# Minibinder mutations at a helical face of lumazine synthase

The binder was modelled against a largely helical surface of 6,7-dimethyl-8-ribityllumazine synthase, an enzyme of riboflavin biosynthesis. There, aromatic and aliphatic side chains lay among charged ones, bordered by loops. All structures and outcomes were computed, and none was checked by experiment.

Target sequence: MRFAIVRSRFNAPITQALLDGARRGFADAKIESDLVDDYEVPGAFELPVAALWLAQTKKYNAIVCLGCVVRGQTPHFEYVAREAARGIADVALRTGTPVMFGVLTTDTLEQAQARADAAGASASSHAEAQTRSNKGYEAAQSAVDMALLRRKFDI

Starting binder, 64 residues: MREEILRRKEKAVRVAKEDGDDEAFFREMHEFMAAIMRAAEEGEFKPEYWDIVEEFKREVFGNV

The predicted pose of the binder on its target:
């Protein structure tokens, strides 16, 4: 099975931590690293179009979209998040390719860092548990689950 | 298709700048993105449409 990750460049330290988590999630699901392609877009607003292009290639069993939008960082931040969520769902419905929504929408940067388990932010004895709480890790696990579910229907 | 994308962009920008009606702005932004998505789905998407998207983002969100 082959997967794509599309990562927003906006809030790059956080979205990089989400990408790292997603790659760990695929590795733990026994997906070889060369079967996971990653792509970058400027921000969460671009995630739906990139996901649509990737789905149209028919190369991917599922797609993971990663982004981070924090209150006050951009005008109308809530509408960026709403449109990304709606557009990503629309891609999945129109193409039949599962598209996972790994976009953080938080009130503070600290909340986003906690949900992404930002690299080096946690030197705790619970590093494995924090990896599994990473939103990117969860999205990758869900992508594998959805790809397997879809294969079960032979579609 | 280019003409529709430009028309939708210009309308969304106008509504964003006119004030106070957040739902009208969301509706117009959604329609603008829907036009972009239709072009991409139909294989009609041109690289110049990204310039239209970037201009929209600059005029509405202040991103460059």
């Amino acid at each position: 099975m082959r997967f794509a990750i599309v990562r927003s460049r906006f809030n790059a330290p956080i979205t990089q931590a989400l990408l790292d988590g997603a790659r760990r999630g695929f590795a733990d699901a026994k997906i070889e690293s060369d079967l996971v392609d990653d792509y970058e877009v400027p921000g969460a607003f671009e995630l739906p179009v990139a996901a649509l292009w990737l789905a149209q290639t028919k190369k991917y069993n599922a797609i993971v979209c990663l982004g981070c939008v924090v209150r006050g960082q951009t005008p109308h931040f809530e509408y960026v998040a709403r449109e990304a969520a709606r557009g990503i769902a629309d891609v999945a419905l129109r193409t039949g390719t599962p598209v996972m929504f790994g976009v953080l929408t938080t009130d503070t940067l600290e909340q986003a860092q906690a949900r992404a388990d930002a690299a080096g932010a946690s030197a705790s004895s619970h590093a494995e548990a924090q990896t599994r709480s990473n939103k990117g890790y969860e999205a990758a696990q869900s992508a594998v689950d959805m790809a397997l579910l879809r294969r079960k229907f032979d579609i | 298709m280019r003409e529709e994308i430009l028309r939708r962009k210009e309308k969304a920008v106008r509504v964003a700048k006119e004030d106070g009606d957040d739902e009208a702005f969301f509706r117009e932004m959604h329609e603008f993105m829907a036009a972009i998505m239709r072009a991409a789905e139909e294989g009609e998407f041109k690289p110049e449409y990204w310039d239209i998207v970037e201009e929209f983002k600059r005029e509405v969100f202040g991103n460059v």

Each step mutated the reference, meaning the best design so far, and was compared with it. The first reference had no reliably predicted placement on the target.

## Binder helices 2 and 3

Step 1 introduced F25Y/F45V/K57D/V60W across helix 2, the following loop and helix 3, where no contacts could yet be assigned. The variant scored below the reference and was dropped. Its placement was also uncertain, leaving no structural explanation.

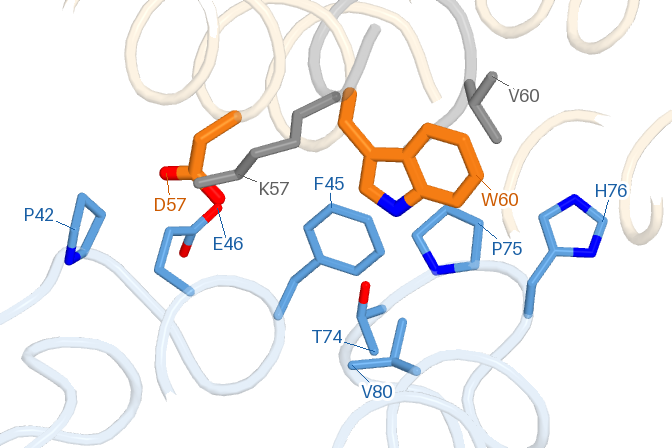
K57D and V60W near target Phe45, Glu46 and His76, with old side chains gray, new ones orange and target residues blue. Here and below, any dashes link polar atoms that lie close in one sampled model; the discussion ignores those that don't recur across predictions.

Step 2 tried H30Q/M37I in helix 2, again without known contacts. The pair came out behind in the prediction and was discarded, with the binding mode still unresolved.

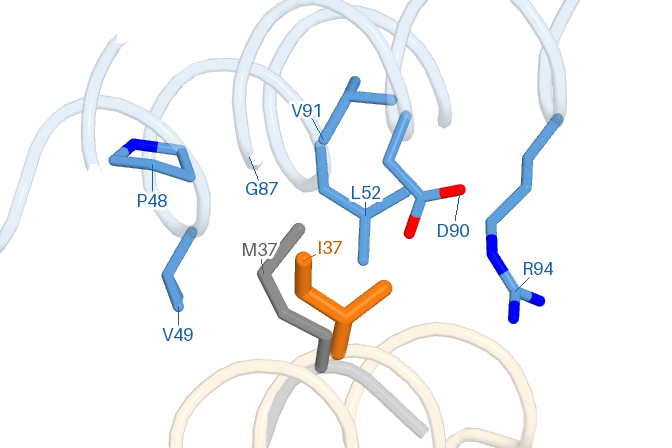
M37I near target Pro48, Val49 and Leu52.

In step 3, E23H/E54D replaced glutamates of undefined role in helices 2 and 3. The change was predicted to be neutral. No dependable placement emerged, and the reference stayed.

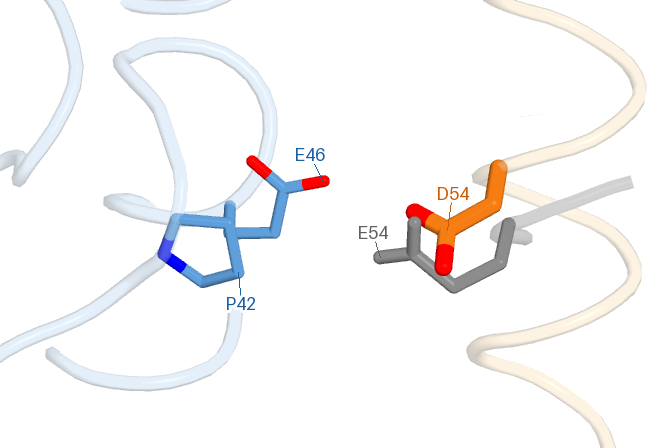
E54D near target Pro42 and Glu46.

Step 4 applied F26A/M33R to two hydrophobic helix 2 residues with no assignable partners. This was predicted to be advantageous and became the reference. The binder now docked confidently, with Ala26 against target Tyr79. Arg33 lay along target Phe45, Pro48 and Gly87 and formed a salt bridge with Glu83. Arginine plausibly suited this boundary between nonpolar and acidic surface, although removing the bulky Phe26 may also have mattered.

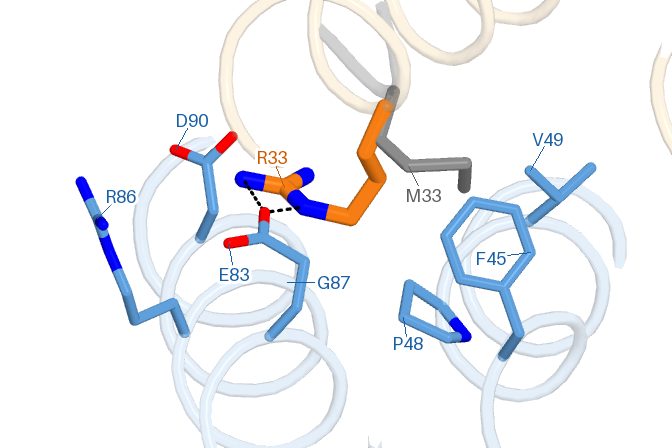
M33R among target Phe45, Pro48, Glu83 and Gly87.

## Around target Phe45, Tyr79 and Glu83

Step 5 made M29F/W50M. Binder Met29 had touched target Phe45, Tyr79 and Glu83, while Trp50 in helix 3 had rested against Glu46, Val49 and Trp53. The variant scored above the reference and replaced it. Phe29 kept the methionine's partners and added target Val80, whereas Met50 only grazed Glu46, and binder Phe56 lost contact with target Phe45. The ring may have filled the aromatic patch better, but neither mutation was isolated.

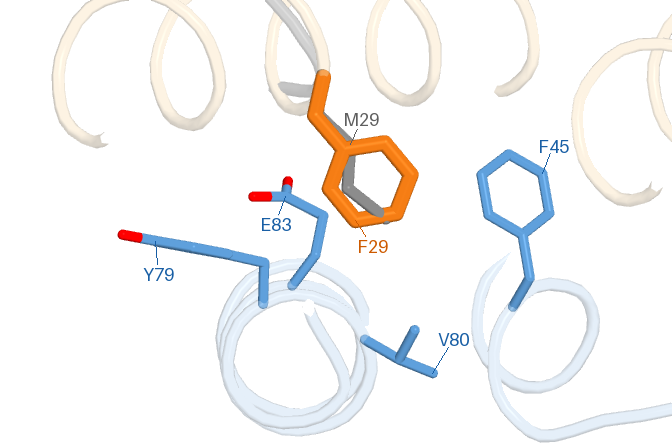
M29F beside target Phe45, Tyr79, Val80 and Glu83.

Step 6 combined D22I/H30Q. Binder Asp22 had contacted target Tyr79, and His30 had hydrogen-bonded to both Glu83 and Arg86. The prediction put the pair behind, and it was rejected. Ile22 still met Tyr79, but Gln30 lost the bond to Glu83. Binder Ile36 also shifted from target Val49 to Phe45, and the Ala40 backbone lost its bond to target Gln56. Histidine may have bridged the opposite charges better than glutamine.

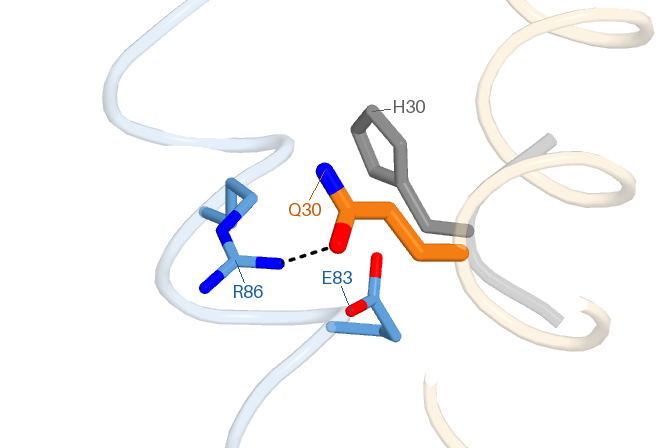
H30Q next to target Glu83 and Arg86.

Step 7, K17H/N63G, altered residues in helix 1 and the tail, neither in persistent contact with the target. It was predicted to be tolerated, without gain, and was not retained. The replacements likewise stayed clear of the interface.

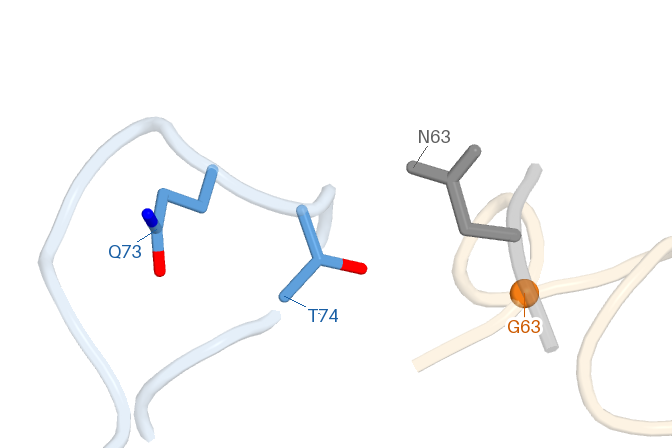
N63G near target Gln73 and Thr74.

Step 8 brought E42R/V53I. Binder Glu42, in helix 2, had no lasting partner, and Val53, in helix 3, leaned on target Phe45. The mutations were predicted to be beneficial and were carried forward. Arg42 made no regular contact, Ile53 kept Phe45, and the backbone bond from binder Ala40 to target Gln56 disappeared. Isoleucine's extra carbon may have tightened the packing, though the contacts did not establish this.

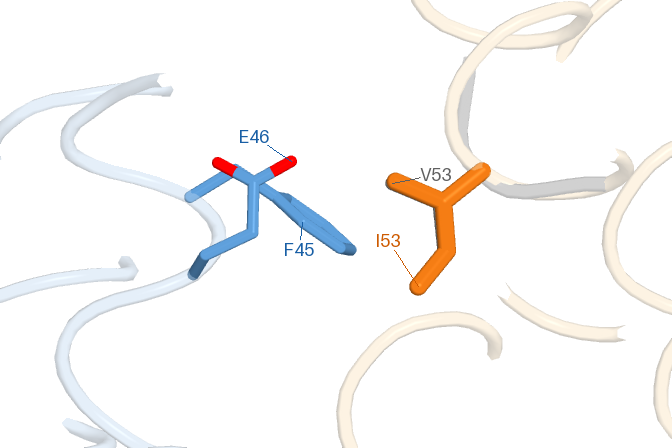
V53I beside target Phe45 and Glu46.

Step 9 introduced A26S/F29K where binder Ala26 met target Tyr79 and Phe29 sat among Phe45, Tyr79, Val80 and Glu83. The variant scored far below the reference and was dropped. It could no longer be placed with confidence, probably because a hydroxyl and a charge were costly to bury in this mostly nonpolar patch.

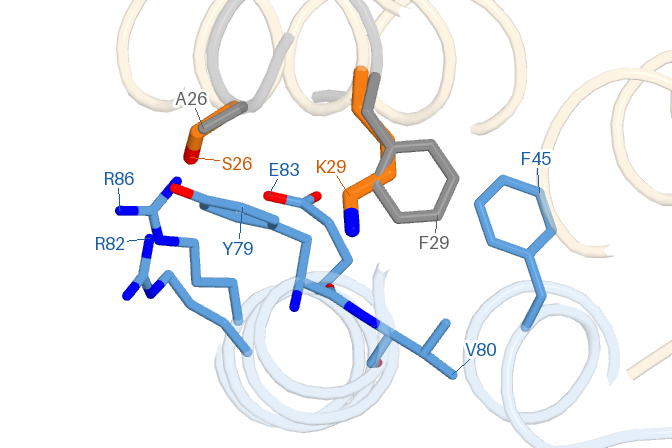
F29K and A26S near target Phe45, Tyr79, Val80 and Glu83.

Step 10 made two charge-preserving mutations, R33K/K57R. Binder Arg33 had touched target Phe45, bonded to the Glu83 backbone and formed salt bridges with Glu83 and Asp90, close to the like-charged Arg86. Binder Lys57 had paired with target Glu46. The combination was predicted to be strongly deleterious and was discarded. All these salt bridges survived, but Lys33 lost the backbone bond and the packing against Glu83. Charge alone therefore seemed insufficient at position 33, although Arg57 could have shared the blame.

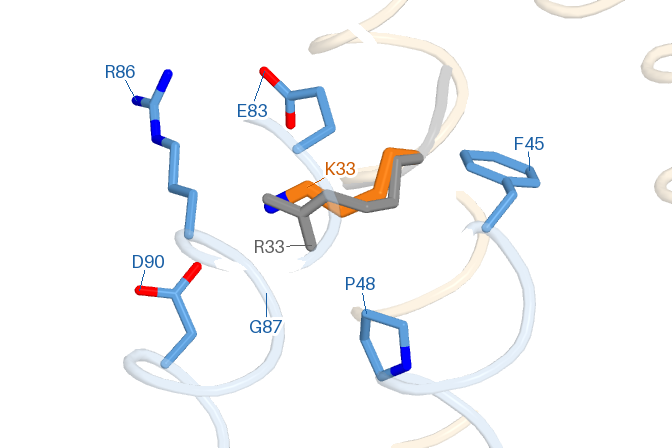
R33K among target Phe45, Glu83, Arg86 and Asp90.

## The helix 2 contact face and its surroundings

In step 11, R2Y/F56L changed residues in helices 1 and 3 that had no stable target contact. The design came out ahead in the prediction and was adopted. Neither new side chain engaged the target. Elsewhere, binder Arg33, Phe45 and Phe61 gained target Gly87, Val49 and His76, respectively, while binder Phe25 lost His76 and Phe29 lost Val80. The benefit may have come indirectly from repacking of the binder.

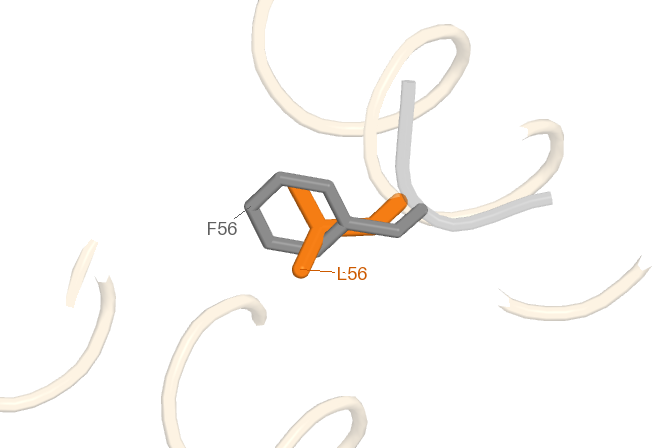
F56L, with no target residue close enough to be drawn.

Step 12 tested H30D/I36T. Binder His30 had bridged target Glu83 and Arg86, and Ile36 had brushed Val49. The result was predicted to be severely damaging, so the reference stood. Confident docking was lost. Aspartate may have been repelled by Glu83, and threonine offered less hydrophobic surface.

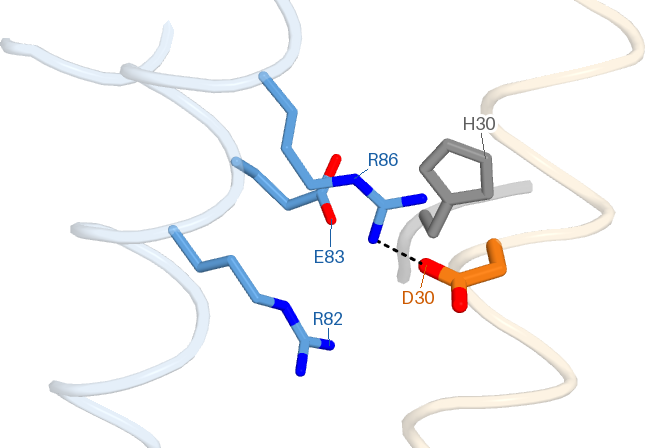
H30D near target Arg82, Glu83 and Arg86.

Step 13 applied E41I/K57R. The backbone of binder Glu41 had bonded to target Gln56, and Lys57 had paired with Glu46. This variant fell far behind in the prediction and was not kept. Ile41 touched target Leu52 and Arg94 but lacked the backbone bond, while Arg57 preserved the salt bridge. The contacts explained little of so large a drop. K57R was suspect because step 10 had also included it, but it was never tested alone.

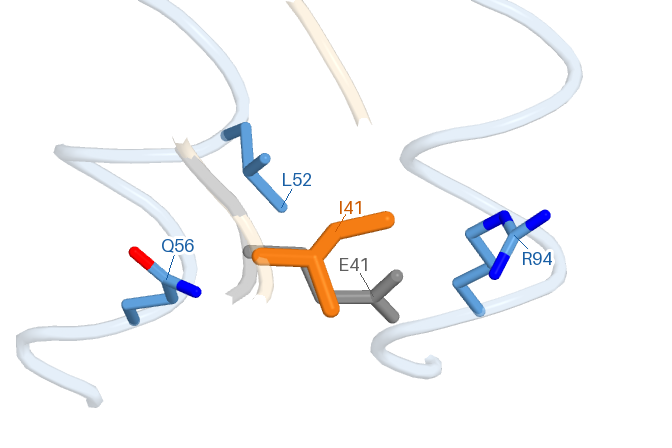
E41I near target Leu52, Gln56 and Arg94.

Step 14 paired K11A/F29L. Binder Lys11 lay off the interface in helix 1, while Phe29 contacted target Phe45, Tyr79 and Glu83. The variant scored level with the reference, which remained in place. Leu29 kept the same partners, and binder Phe25 regained target His76. Position 29 apparently needed hydrophobic bulk more than an aromatic ring.

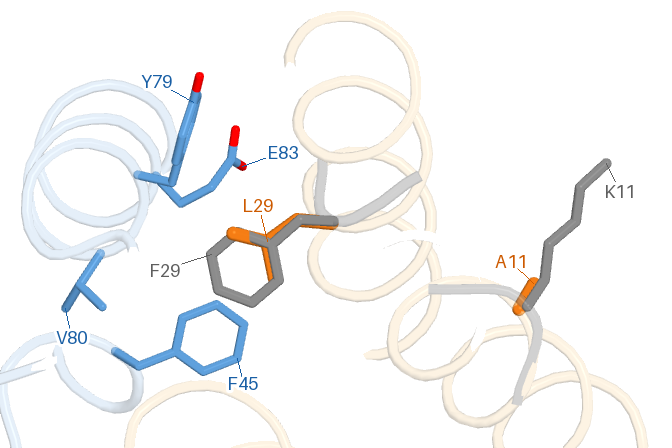
F29L beside target Phe45, Tyr79 and Glu83, shown together with K11A.

Step 15 made R33Y/M50W. Binder Arg33 had lain across target Phe45, Glu83, Arg86 and Gly87, pairing with Glu83 and Asp90, and Met50 had skimmed Pro42 and Glu46. The pair was predicted to be highly deleterious and was rejected. Tyr33 bonded to the backbone of target Phe45 and touched Pro48 and Glu83, while Trp50 reached Glu46 and Trp53. These contacts probably could not make up for arginine's salt bridges and its bond to the Glu83 backbone.

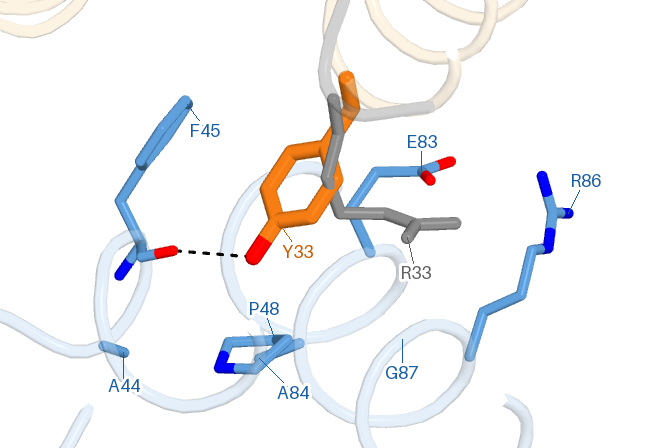
R33Y among target Phe45, Pro48, Glu83 and Arg86.

## The edges of the interface

Step 16 introduced M37F/E41L/F45Y/F61L. Binder Met37 had covered target Pro48, Val49 and Leu52, and the Glu41 backbone had bonded to Gln56. The binder's own Phe45 had touched target Val49 and Trp53, while Phe61 met His76 and Val80 and bonded through its backbone to Thr74. The set was predicted to be neutral and was not adopted. Phe37 shifted toward target Asp90, Val91 and Arg94, and Leu41 met Leu52 and Arg94. Tyr45 and Leu61 kept their packing partners, but both backbone bonds vanished. Gains and losses may have cancelled, and losing Glu41 was evidently not always costly.

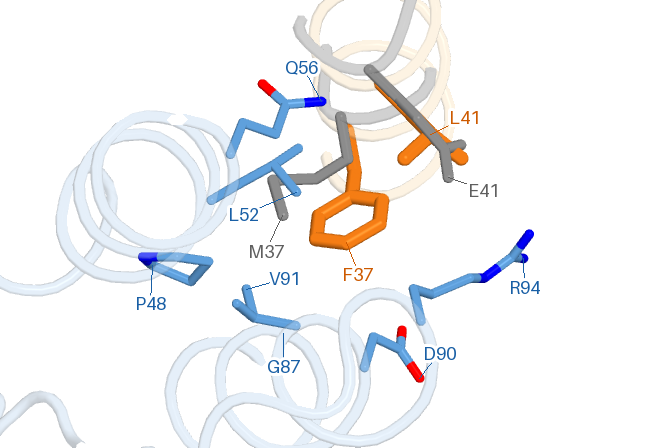
M37F and E41L near target Leu52, Val91 and Arg94.

Step 17 combined K17H/E18D/A34V/E59D, spread over all three helices at positions without sustained target contact. It scored above the reference and was carried forward. Only His17 engaged the target, hydrogen-bonding to His76. Binder Phe25 also gained His76 and Ile36 gained target Phe45, while binder Phe45 lost Val49. The new bond may have helped, but K17H had brought neither contact nor gain in step 7, so its effect probably depended on the other mutations present.

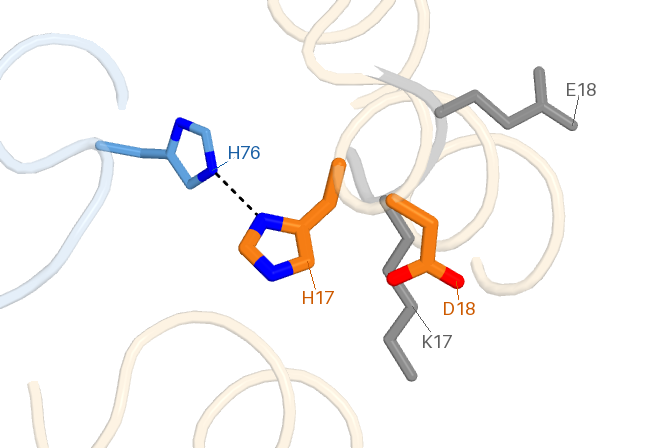
K17H and E18D near target His76.

Step 18 tried H30K/M37E/F45I/M50R. Binder His30 had linked target Glu83 and Arg86, Met37 had covered Pro48, Val49 and Leu52, Phe45 had touched Trp53, and Met50 had grazed Glu46. The variant came out far behind in the prediction and was discarded. No trustworthy placement remained. A carboxylate on the hydrophobic patch and a lysine beside Arg86 were plausible causes, though they could not be separated from the other mutations.

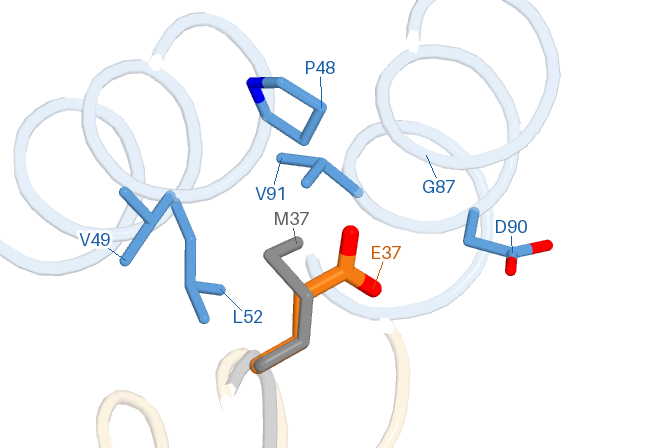
M37E near target Pro48, Val49, Leu52 and Asp90.

## What the target favored

The best design came from step 17 and accumulated the mutations of steps 4, 5, 8, 11 and 17. It scored far above the start and had a confidently predicted interface.

Final sequence: MYEEILRRKEKAVRVAHDDGDDEAFAREFHEFRVAIMRAAERGEFKPEYMDIIEELKRDVFGNV

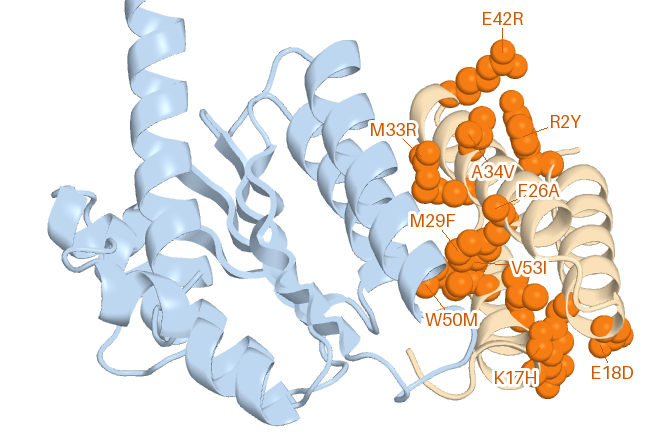
The final complex, with the target pale blue, the binder pale orange and side chains that differ from the start as orange spheres.

The predictions favored an interface carried mainly by binder helix 2. Ala26 and a large hydrophobic residue at 29, phenylalanine or leucine, suited the patch around target Tyr79. Binder Phe29, Phe32, Ile36 and Ile53 surrounded target Phe45, and Met37 covered Pro48, Val49 and Leu52. Among polar residues, Arg33 was preferred for combining packing, a salt bridge and a backbone bond at target Glu83, and His30 for bridging Glu83 and Arg86.

At the edges, binder Lys57 and Glu41 paired with target Glu46 and Arg94, respectively. Binder His17, Phe25 and Phe61 gathered around target His76, while Ala40 and Phe45 met target Trp53.

The predictions disfavored designs with polar or charged replacements at 26, 29, 36 or 37, any tested substitute for His30 or Arg33, or arginine at 57. Because mutations always came in groups, these preferences remained inferences for any single position.